The target is a Knr4/Smi1-like domain-containing protein from Granulicella aggregans.

Target sequence: MSLLIASSRVSLPTQYLDLLRYSNGGEGPLALEPLWFALYSTSECIELFHSDSAVATSFPGFVFFGTNGGLEMIGFAITTDAPWRIVMLDPIAGTSSCVEIAPDISAFIRQIGVEG

Starting binder sequence: SNRRVEWEARGRYHVEVEEDDRRVRIVIRDQRTGEVIDIERSADDVDVLDIFKLRYMGLIFVFLKDGGVIIVNVADNPHKGEAEVKIKIEENN

Folding the sequences together gives this model.
């Protein structure tokens, strides 16, 4: 957890960190498109969150923490102040493919069926 | 430095990335059809090679010194029962 926080170029929402402490990863259905989600583990996110990573360099307005199990990544849209929207984005299609899937992390967690 | 990374997506795609002092090469073989995608750039033209082997997704980024970029996404989704590959090559001219 400490290495994940140190690797992030933004202050991660407490609700997201609590989700990682409760379940380091996980996957399941969503009620809305994309109908599926998978959360990356702490170790996977450390690589993605590093400010020098190609993902961070290519998509500086986003912090990705998961996938829909297909071609899209799921993450925070950090172009505005917190709380950040949760979006889906195809890294090949680029930022024009960005679609909001929740207004914030708390709403996203409610959609994935975590009753916490 | 010399680097070789290999993986498979659902037994469908075999992915190989090689980096040495002469070149960066990405080879994706569709093992069902025999089709091959073969992308090679001279090491002199490459600034960064970055590889992410993530849950259900392999990402390869090649940043070119001229500002171009190559992105490869190899998605491996057991819940859909299929693997997918998408590639973007952007040249800066």
């Amino acid at each position: 957890m400490s290495l994940l926080i140190a690797s992030s170029r933004v202050s991660l929402p407490t609700q997201y960190l609590d989700l990682l402490r409760y379940s380091n990863g996980g996957e399941g259905p969503l009620a809305l498109e994309p109908l599926w989600f998978a959360l990356y583990s702490t170790s996977e996110c450390i690589e993605l969150f590093h400010s020098d990573s190609a993902v961070a360099t290519s998509f500086p307005g986003f912090v990705f923490f998961g996938t829909n199990g297909g071609l899209e990544m799921i993450g925070f849209a950090i172009t505005t102040d917190a709380p950040w929207r949760i979006v889906m984005l195809d890294p090949i299609a680029g930022t024009s493919s960005c679609v909001e899937i929740a207004p914030d992390i708390s709403a996203f967690i409610r959609q994935i069926g975590v009753e916490g | 430095s010399n680097r070789r990374v290999e993986w498979e997506a659902r037994g469908r795609y075999h992915v190989e990335v090689e980096e040495d002092d002469r070149r960066v090469r990405i080879v994706i073989r569709d093992q069902r059809t025999g089709e091959v995608i073969d992308i090679e750039r001279s090491a002199d033209d490459v600034d960064v090679l970055d590889i992410f082997k993530l849950r259900y997704m392999g990402l390869i980024f090649v940043f070119l010194k001229d500002g171009g970029v190559i992105i490869v996404n190899v998605a491996d989704n057991p819940h859909k029962g299929e693997a997918e590959v998408k590639i973007k090559i952007e040249e800066n001219n």

All structures and effects on binding described here are predicted by computation, not measured.

## Mutant 1

Three mutations enter the starting binder: arginine 55 to tryptophan, phenylalanine 61 to glutamine and asparagine 77 to phenylalanine. The mutant is expected to be a much weaker binder and is discarded.

Originally, Arg55 rests against the target's Tyr40, Phe61 against its Ala54, Val55 and Phe59, and Asn77 hydrogen-bonds to its Gly69 backbone. The mutant cannot be placed reliably. Bulkier loops and a polar group on a hydrophobic patch are both plausible causes.

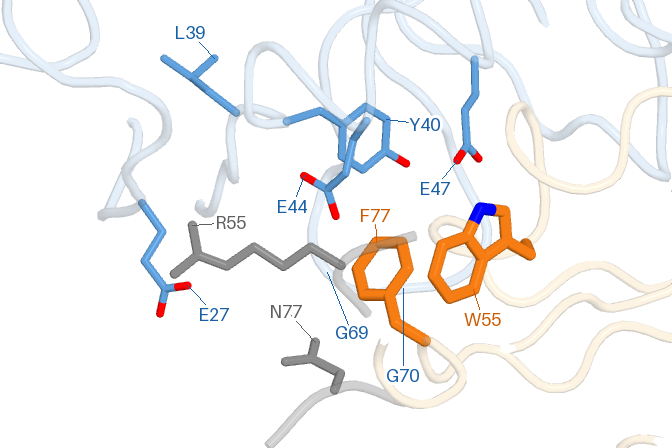
Arginine 55 to tryptophan and asparagine 77 to phenylalanine, overlaid on the earlier pose near target Tyr40, Glu44 and Gly69, with old side chains gray, new ones orange and target residues blue. The close-ups each come from a single predicted structure, whose polar contacts are dashed; the text counts only contacts that most of the models share.

## Mutant 2

Changing leucine 59 to glutamine is predicted to diminish binding sharply, so leucine stays.

Both side chains, projecting from a binder strand, touch the target's Met73. However, the binder's Phe52, Tyr56 and Phe61 all lose some contact. An amide is probably a poor partner for nonpolar methionine and may unsettle the surrounding packing.

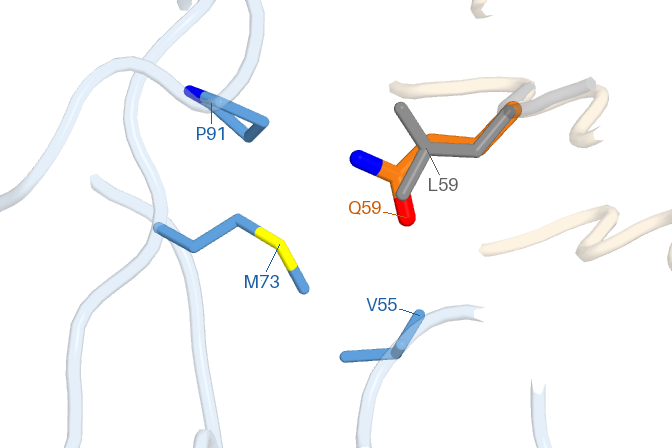
Leucine 59 to glutamine, with target Val55, Met73 and Pro91.

## Mutant 3

Arginine 55 to proline, histidine 79 to lysine and lysine 88 to arginine are together predicted to be strongly deleterious, and are dropped.

Proline, which has no backbone NH, loses the hydrogen bond to the target's Glu44 and the contact with Tyr40. Lys79 gives up histidine's contacts with target Glu27 and Trp36, while Arg88 preserves those with Ile92. Proline is a reasonable suspect, but its effect is not isolated.

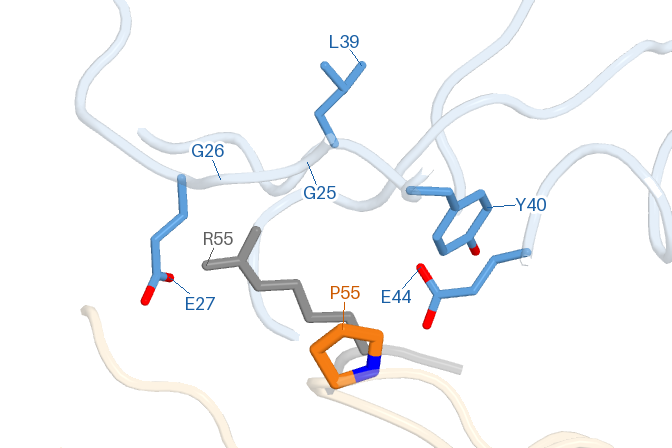
Arginine 55 to proline, with target Tyr40 and Glu44.

## Mutant 4

This mutant combines valine 36 to glutamate, tyrosine 56 to histidine and histidine 79 to lysine. It is expected to be a stronger binder and becomes the best design so far.

Neither residue at binder position 36 has a lasting target contact. In the loops, His56 keeps tyrosine's hydrogen bond to the target's Glu27 but leaves Ala38, and Lys79 lies against target Trp36 without bonding to Glu27. The binder's Leu59 also reaches target Pro91. These shifts do not clearly explain the gain, and no single mutation can take credit.

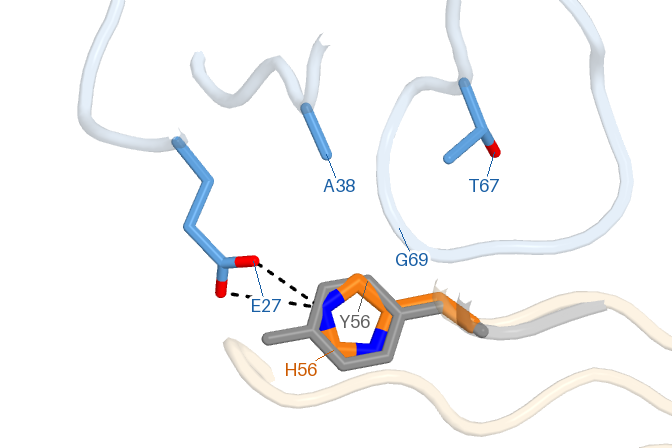
Tyrosine 56 to histidine, with target Glu27 and Ala38.

## Mutant 5

Mutating leucine 54 to lysine is predicted to diminish binding, and leucine is retained.

From its strand, leucine touches the target's Tyr40, Glu44 and Leu48. Lysine trades Leu48 for a salt bridge with Glu47, and the binder's Phe52 shifts its packing. The ion pair may not repay the cost of removing water from a charge at this partly nonpolar site.

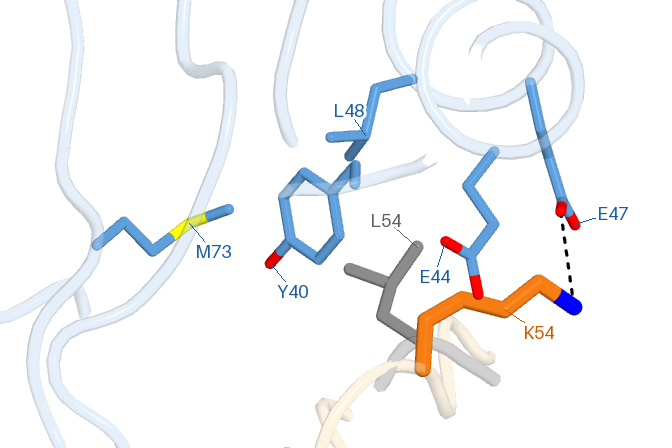
Leucine 54 to lysine, with target Tyr40, Glu44, Glu47 and Leu48.

## Mutant 6

Methionine 57 to glutamine is predicted to be beneficial. It joins the mutations of mutant 4 in the best design so far.

On this strand, methionine packs against the target's Leu71, Glu72 and Met73 in the starting design. Glutamine instead hydrogen-bonds to target Tyr40, while the binder's Asn73 gains contact with Leu71. A neutral amide suits a tyrosine hydroxyl, and this pairing seems to outweigh the lost packing.

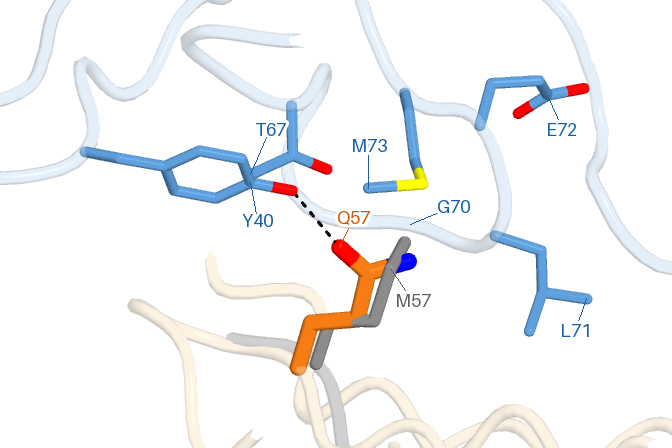
Methionine 57 to glutamine, with target Tyr40, Leu71 and Met73.

## Mutant 7

Aspartate 66 to asparagine is predicted to be neutral and is not adopted.

Neither side chain in this binder loop engages the target consistently, which probably explains why removing the charge matters little.

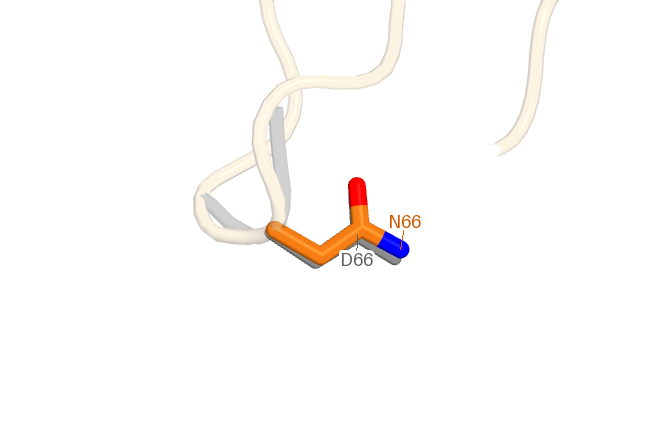
Aspartate 66 to asparagine, with no target residue near enough to show.

## Mutant 8

With arginine 55 to threonine, aspartate 76 to tyrosine and lysine 88 to methionine, predicted binding is essentially unchanged. The best design so far stands.

In that design, Arg55 forms a salt bridge with the target's Glu44. Threonine substitutes a hydrogen bond and keeps the backbone bond to the same residue. Tyr76 finds no stable partner, and Met88 touches target Ile92 without lysine's hydrogen bond. Target Glu27 now bonds to the binder's Asn77 instead of His56, so losses and gains may cancel.

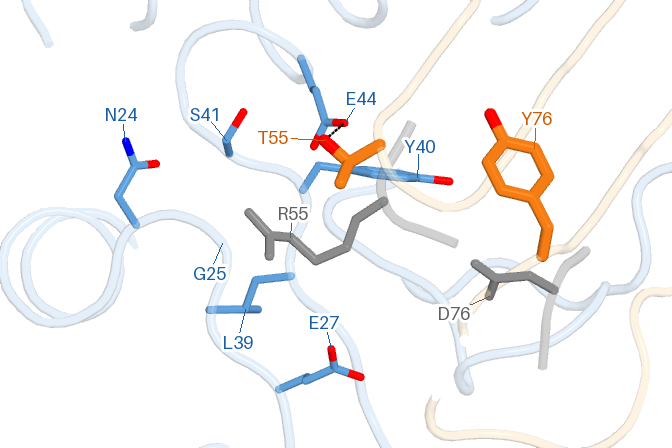
Arginine 55 to threonine and aspartate 76 to tyrosine, with target Glu27, Leu39 and Glu44.

## Mutant 9

Shortening isoleucine 87 to valine is predicted to leave binding about the same, so isoleucine remains.

Both strand residues only graze the target's Ile92, and the missing carbon apparently contributes little.

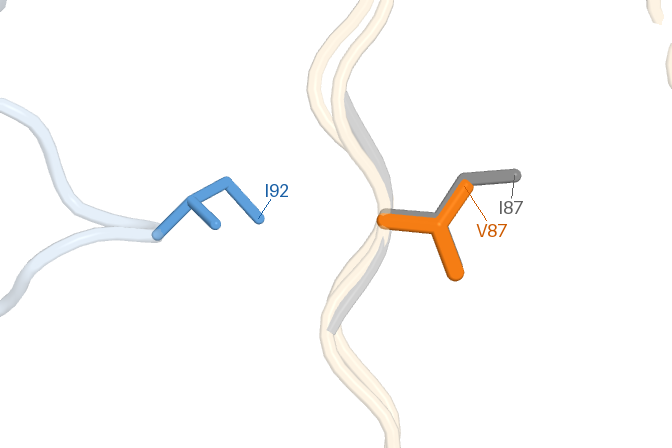
Isoleucine 87 to valine, with target Ile92.

## Mutant 10

The asparagine 73 to tyrosine mutant is expected to be a weaker binder and is set aside.

Asparagine reaches from a strand to hydrogen-bond with the target's Leu71 backbone. Tyrosine still touches Leu71 and Ile92 and adds Pro91, but loses that bond. Extra surface seems a poor substitute for a well-placed polar partner.

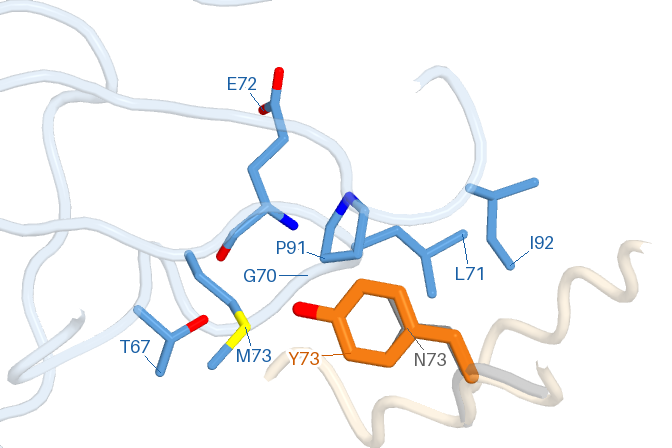
Asparagine 73 to tyrosine, with target Leu71, Pro91 and Ile92.

## Mutant 11

Three loop mutations come together: arginine 55 to lysine, histidine 56 to glycine and proline 78 to alanine. They are predicted to be neutral and are not carried forward.

Lys55 retains only the backbone hydrogen bond to the target's Glu44. Gly56 loses target Glu27, and Ala78 gives up proline's packing on Trp36 and Gly69. That so much can go suggests these side chains are not the main anchors.

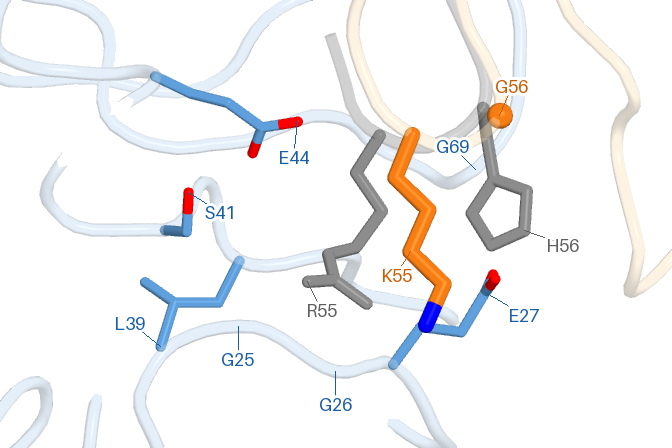
Arginine 55 to lysine and histidine 56 to glycine, with target Glu27 and Glu44.

## Mutant 12

Arginine 55 to histidine, phenylalanine 63 to tyrosine and asparagine 77 to serine are jointly predicted to be deleterious. None is kept.

His55 loses the salt bridge to the target's Glu44, although mutants 8 and 11 tolerate that. Tyr63 gains hydrogen bonds to target Ala54 and Ser58 but leaves Thr57. Ser77 still bonds to target Gly69, while neighboring Pro78 loses its packing. The contacts do not single out a cause.

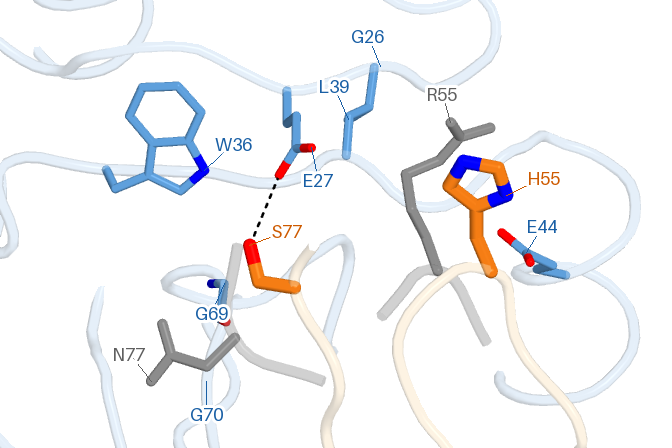
Arginine 55 to histidine and asparagine 77 to serine, with target Glu44, Gly69 and Gly70.

## Mutant 13

Glutamine 57 to glutamate, proline 78 to alanine and lysine 88 to arginine give what is expected to be a far weaker binder, which is discarded.

Glu57 loses the hydrogen bond to the target's Tyr40. Ala78, tolerated in mutant 11, bonds backbone to backbone with target Gly69, and Arg88 maintains the Ile92 contacts. An unpaired charge near an acidic surface makes Glu57 a likely cause, though Arg88 also appears in mutant 3 and cannot be cleared.

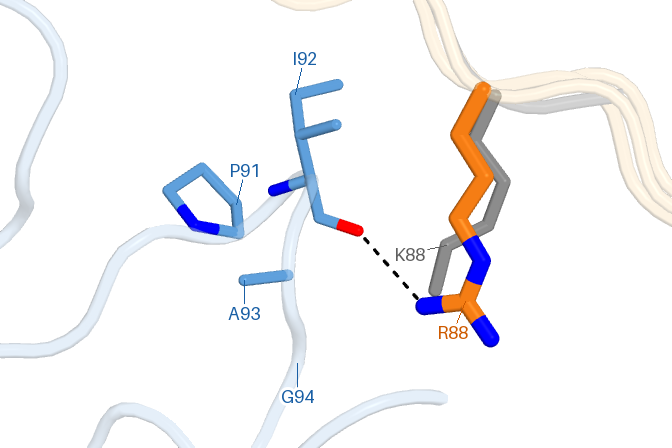
Lysine 88 to arginine, with target Pro91 and Ile92.

## Mutant 14

Enlarging alanine 75 to leucine is predicted to diminish binding, so alanine stays.

Both strand residues touch the target's Gly70 and Leu71, but with leucine the binder's Asn73 loses its hydrogen bond and packing to Leu71. The larger side chain probably holds the strand away from this target loop.

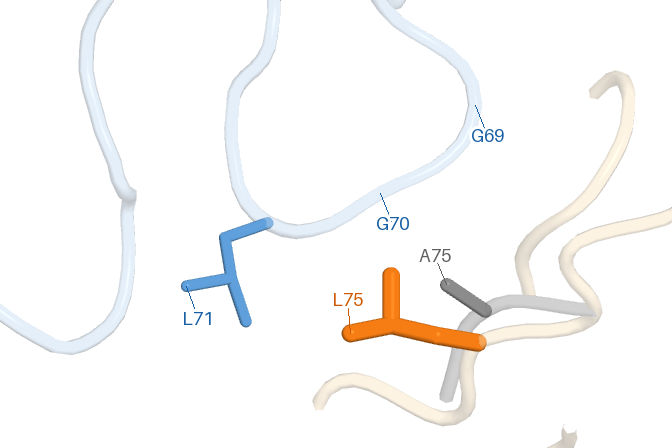
Alanine 75 to leucine, with target Gly69, Gly70 and Leu71.

## Mutant 15

Phenylalanine 52 to tyrosine, valine 72 to glutamate and valine 85 to threonine are predicted to be highly deleterious as a set, and are dropped.

Phe52 normally nestles among the target's Glu47, Leu48, Ser53 and Val55, while both valines hardly reach the target. No dependable binding arrangement emerges. The added hydroxyl may fit poorly, or the polar replacements for valine may disturb the binder's own sheet.

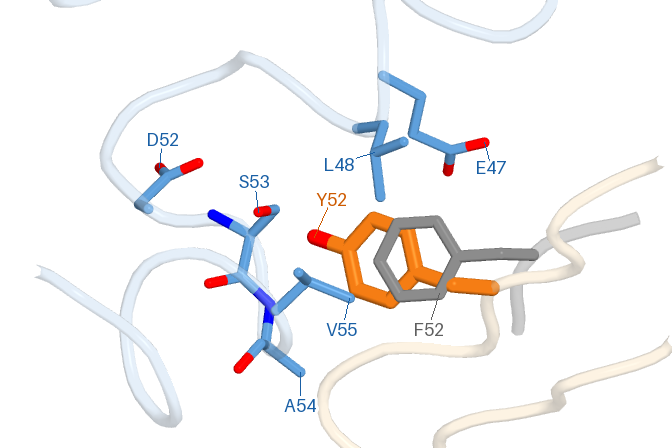
Phenylalanine 52 to tyrosine, overlaid on the earlier pose near target Glu47, Leu48 and Val55.

## Mutant 16

Lysine 53 to tyrosine is predicted to diminish binding greatly and is not adopted.

This strand lysine only brushes the target's Glu44, yet the mutant has no reliable placement. Direct contacts do not explain the result. Lysine may support the binder's structure or attract the acidic target from a distance.

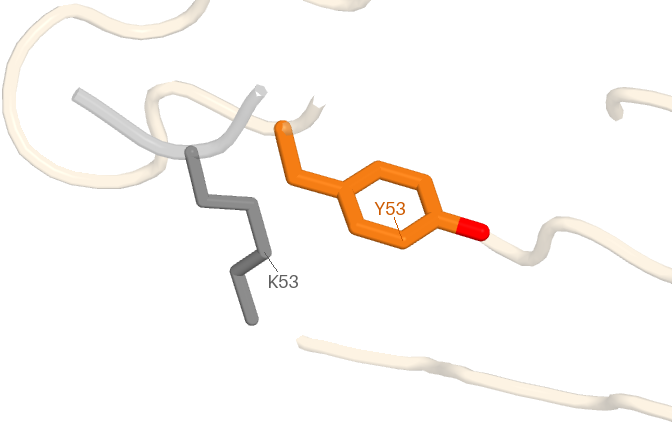
Lysine 53 to tyrosine, with no target residue within drawing range.

## Mutant 17

Combining lysine 53 to alanine, asparagine 73 to glutamate and glutamate 84 to lysine is expected to make a much weaker binder. The best design so far is unchanged.

Ala53 has no persistent target contact, and Lys84 still touches the target's Leu71. Glu73 loses the hydrogen bond to the Leu71 backbone and brings negative charge close to target Asp90. Repulsion is plausible, but removing Lys53 could also contribute.

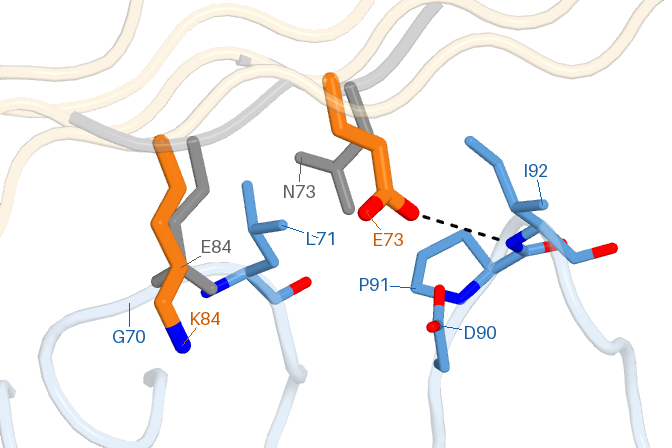
Asparagine 73 to glutamate and glutamate 84 to lysine, with target Leu71, Asp90 and Ile92.

## Mutant 18

Leucine 54 to alanine is predicted to be neutral, and leucine remains.

Alanine keeps the target's Tyr40 and Glu44 but loses Leu48, and the binder's Phe52 shifts toward Tyr40. Mutant 5 rearranges similarly, suggesting that its penalty comes from lysine's charge or length more than from losing leucine.

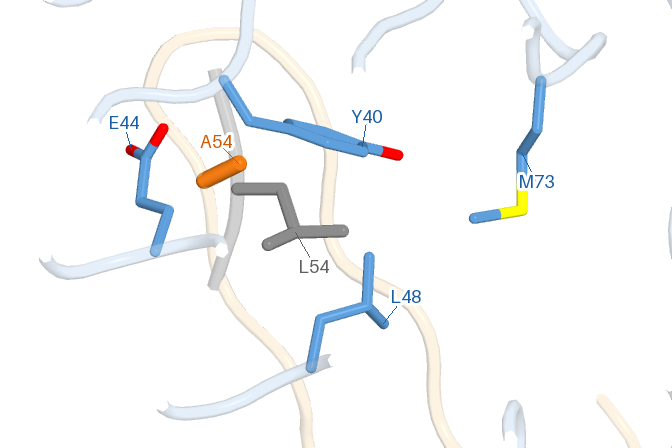
Leucine 54 to alanine, with target Tyr40, Glu44 and Leu48.

## Mutant 19

The mutations are phenylalanine 52 to leucine, lysine 53 to isoleucine and asparagine 77 to histidine. They are predicted to diminish binding severely and are discarded.

They remove the ring that lies against the target's Leu48 and Val55, and alter the loop beside its Gly69. The resulting complex is too uncertain to interpret, and losing Lys53 might alone be enough, judging from mutant 16.

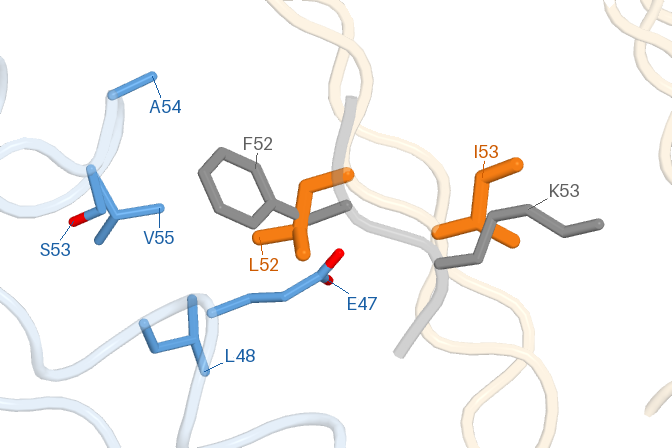
Phenylalanine 52 to leucine and lysine 53 to isoleucine, with target Glu47, Leu48 and Val55.

## The final design and the target's preferences

The best design overall is mutant 6, carrying valine 36 to glutamate, tyrosine 56 to histidine, methionine 57 to glutamine and histidine 79 to lysine. It is expected to be a stronger binder than the starting design, and its interface is modelled with confidence.

Final sequence: SNRRVEWEARGRYHVEVEEDDRRVRIVIRDQRTGEEIDIERSADDVDVLDIFKLRHQGLIFVFLKDGGVIIVNVADNPKKGEAEVKIKIEENN

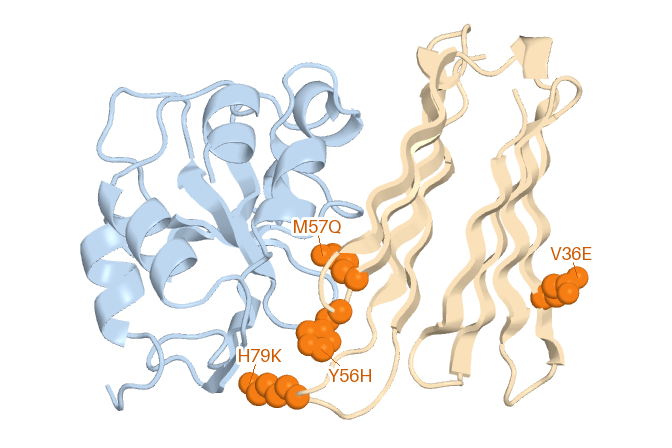
The final complex, with the target pale blue, the binder pale orange and side chains that differ from the start as orange spheres.

The predictions favor a nonpolar binder surface with a few well-placed polar groups. Leu59 covers the target's Met73, while Phe52, Phe61 and Phe63 cover the region from its Leu48 to Phe59, although these rings are never tested individually. Binder position 54 accepts leucine or alanine.

Among polar residues, the predictions favor neutral amides: Gln57 for the target's Tyr40 and Asn73 for its Leu71 backbone, with a small residue at binder position 75. Lys53 is worth keeping despite its scant contact. The binder's Lys86 and Lys88 meet target Asp90 and Ile92, and loop positions 55, 56 and 78 tolerate some smaller side chains.

The predictions argue against glutamine at binder position 59, lysine at 54, tyrosine at 53 and added bulk at 73 or 75. Less certainly, they also disfavor proline at 55 and negative charge at 57 or 73.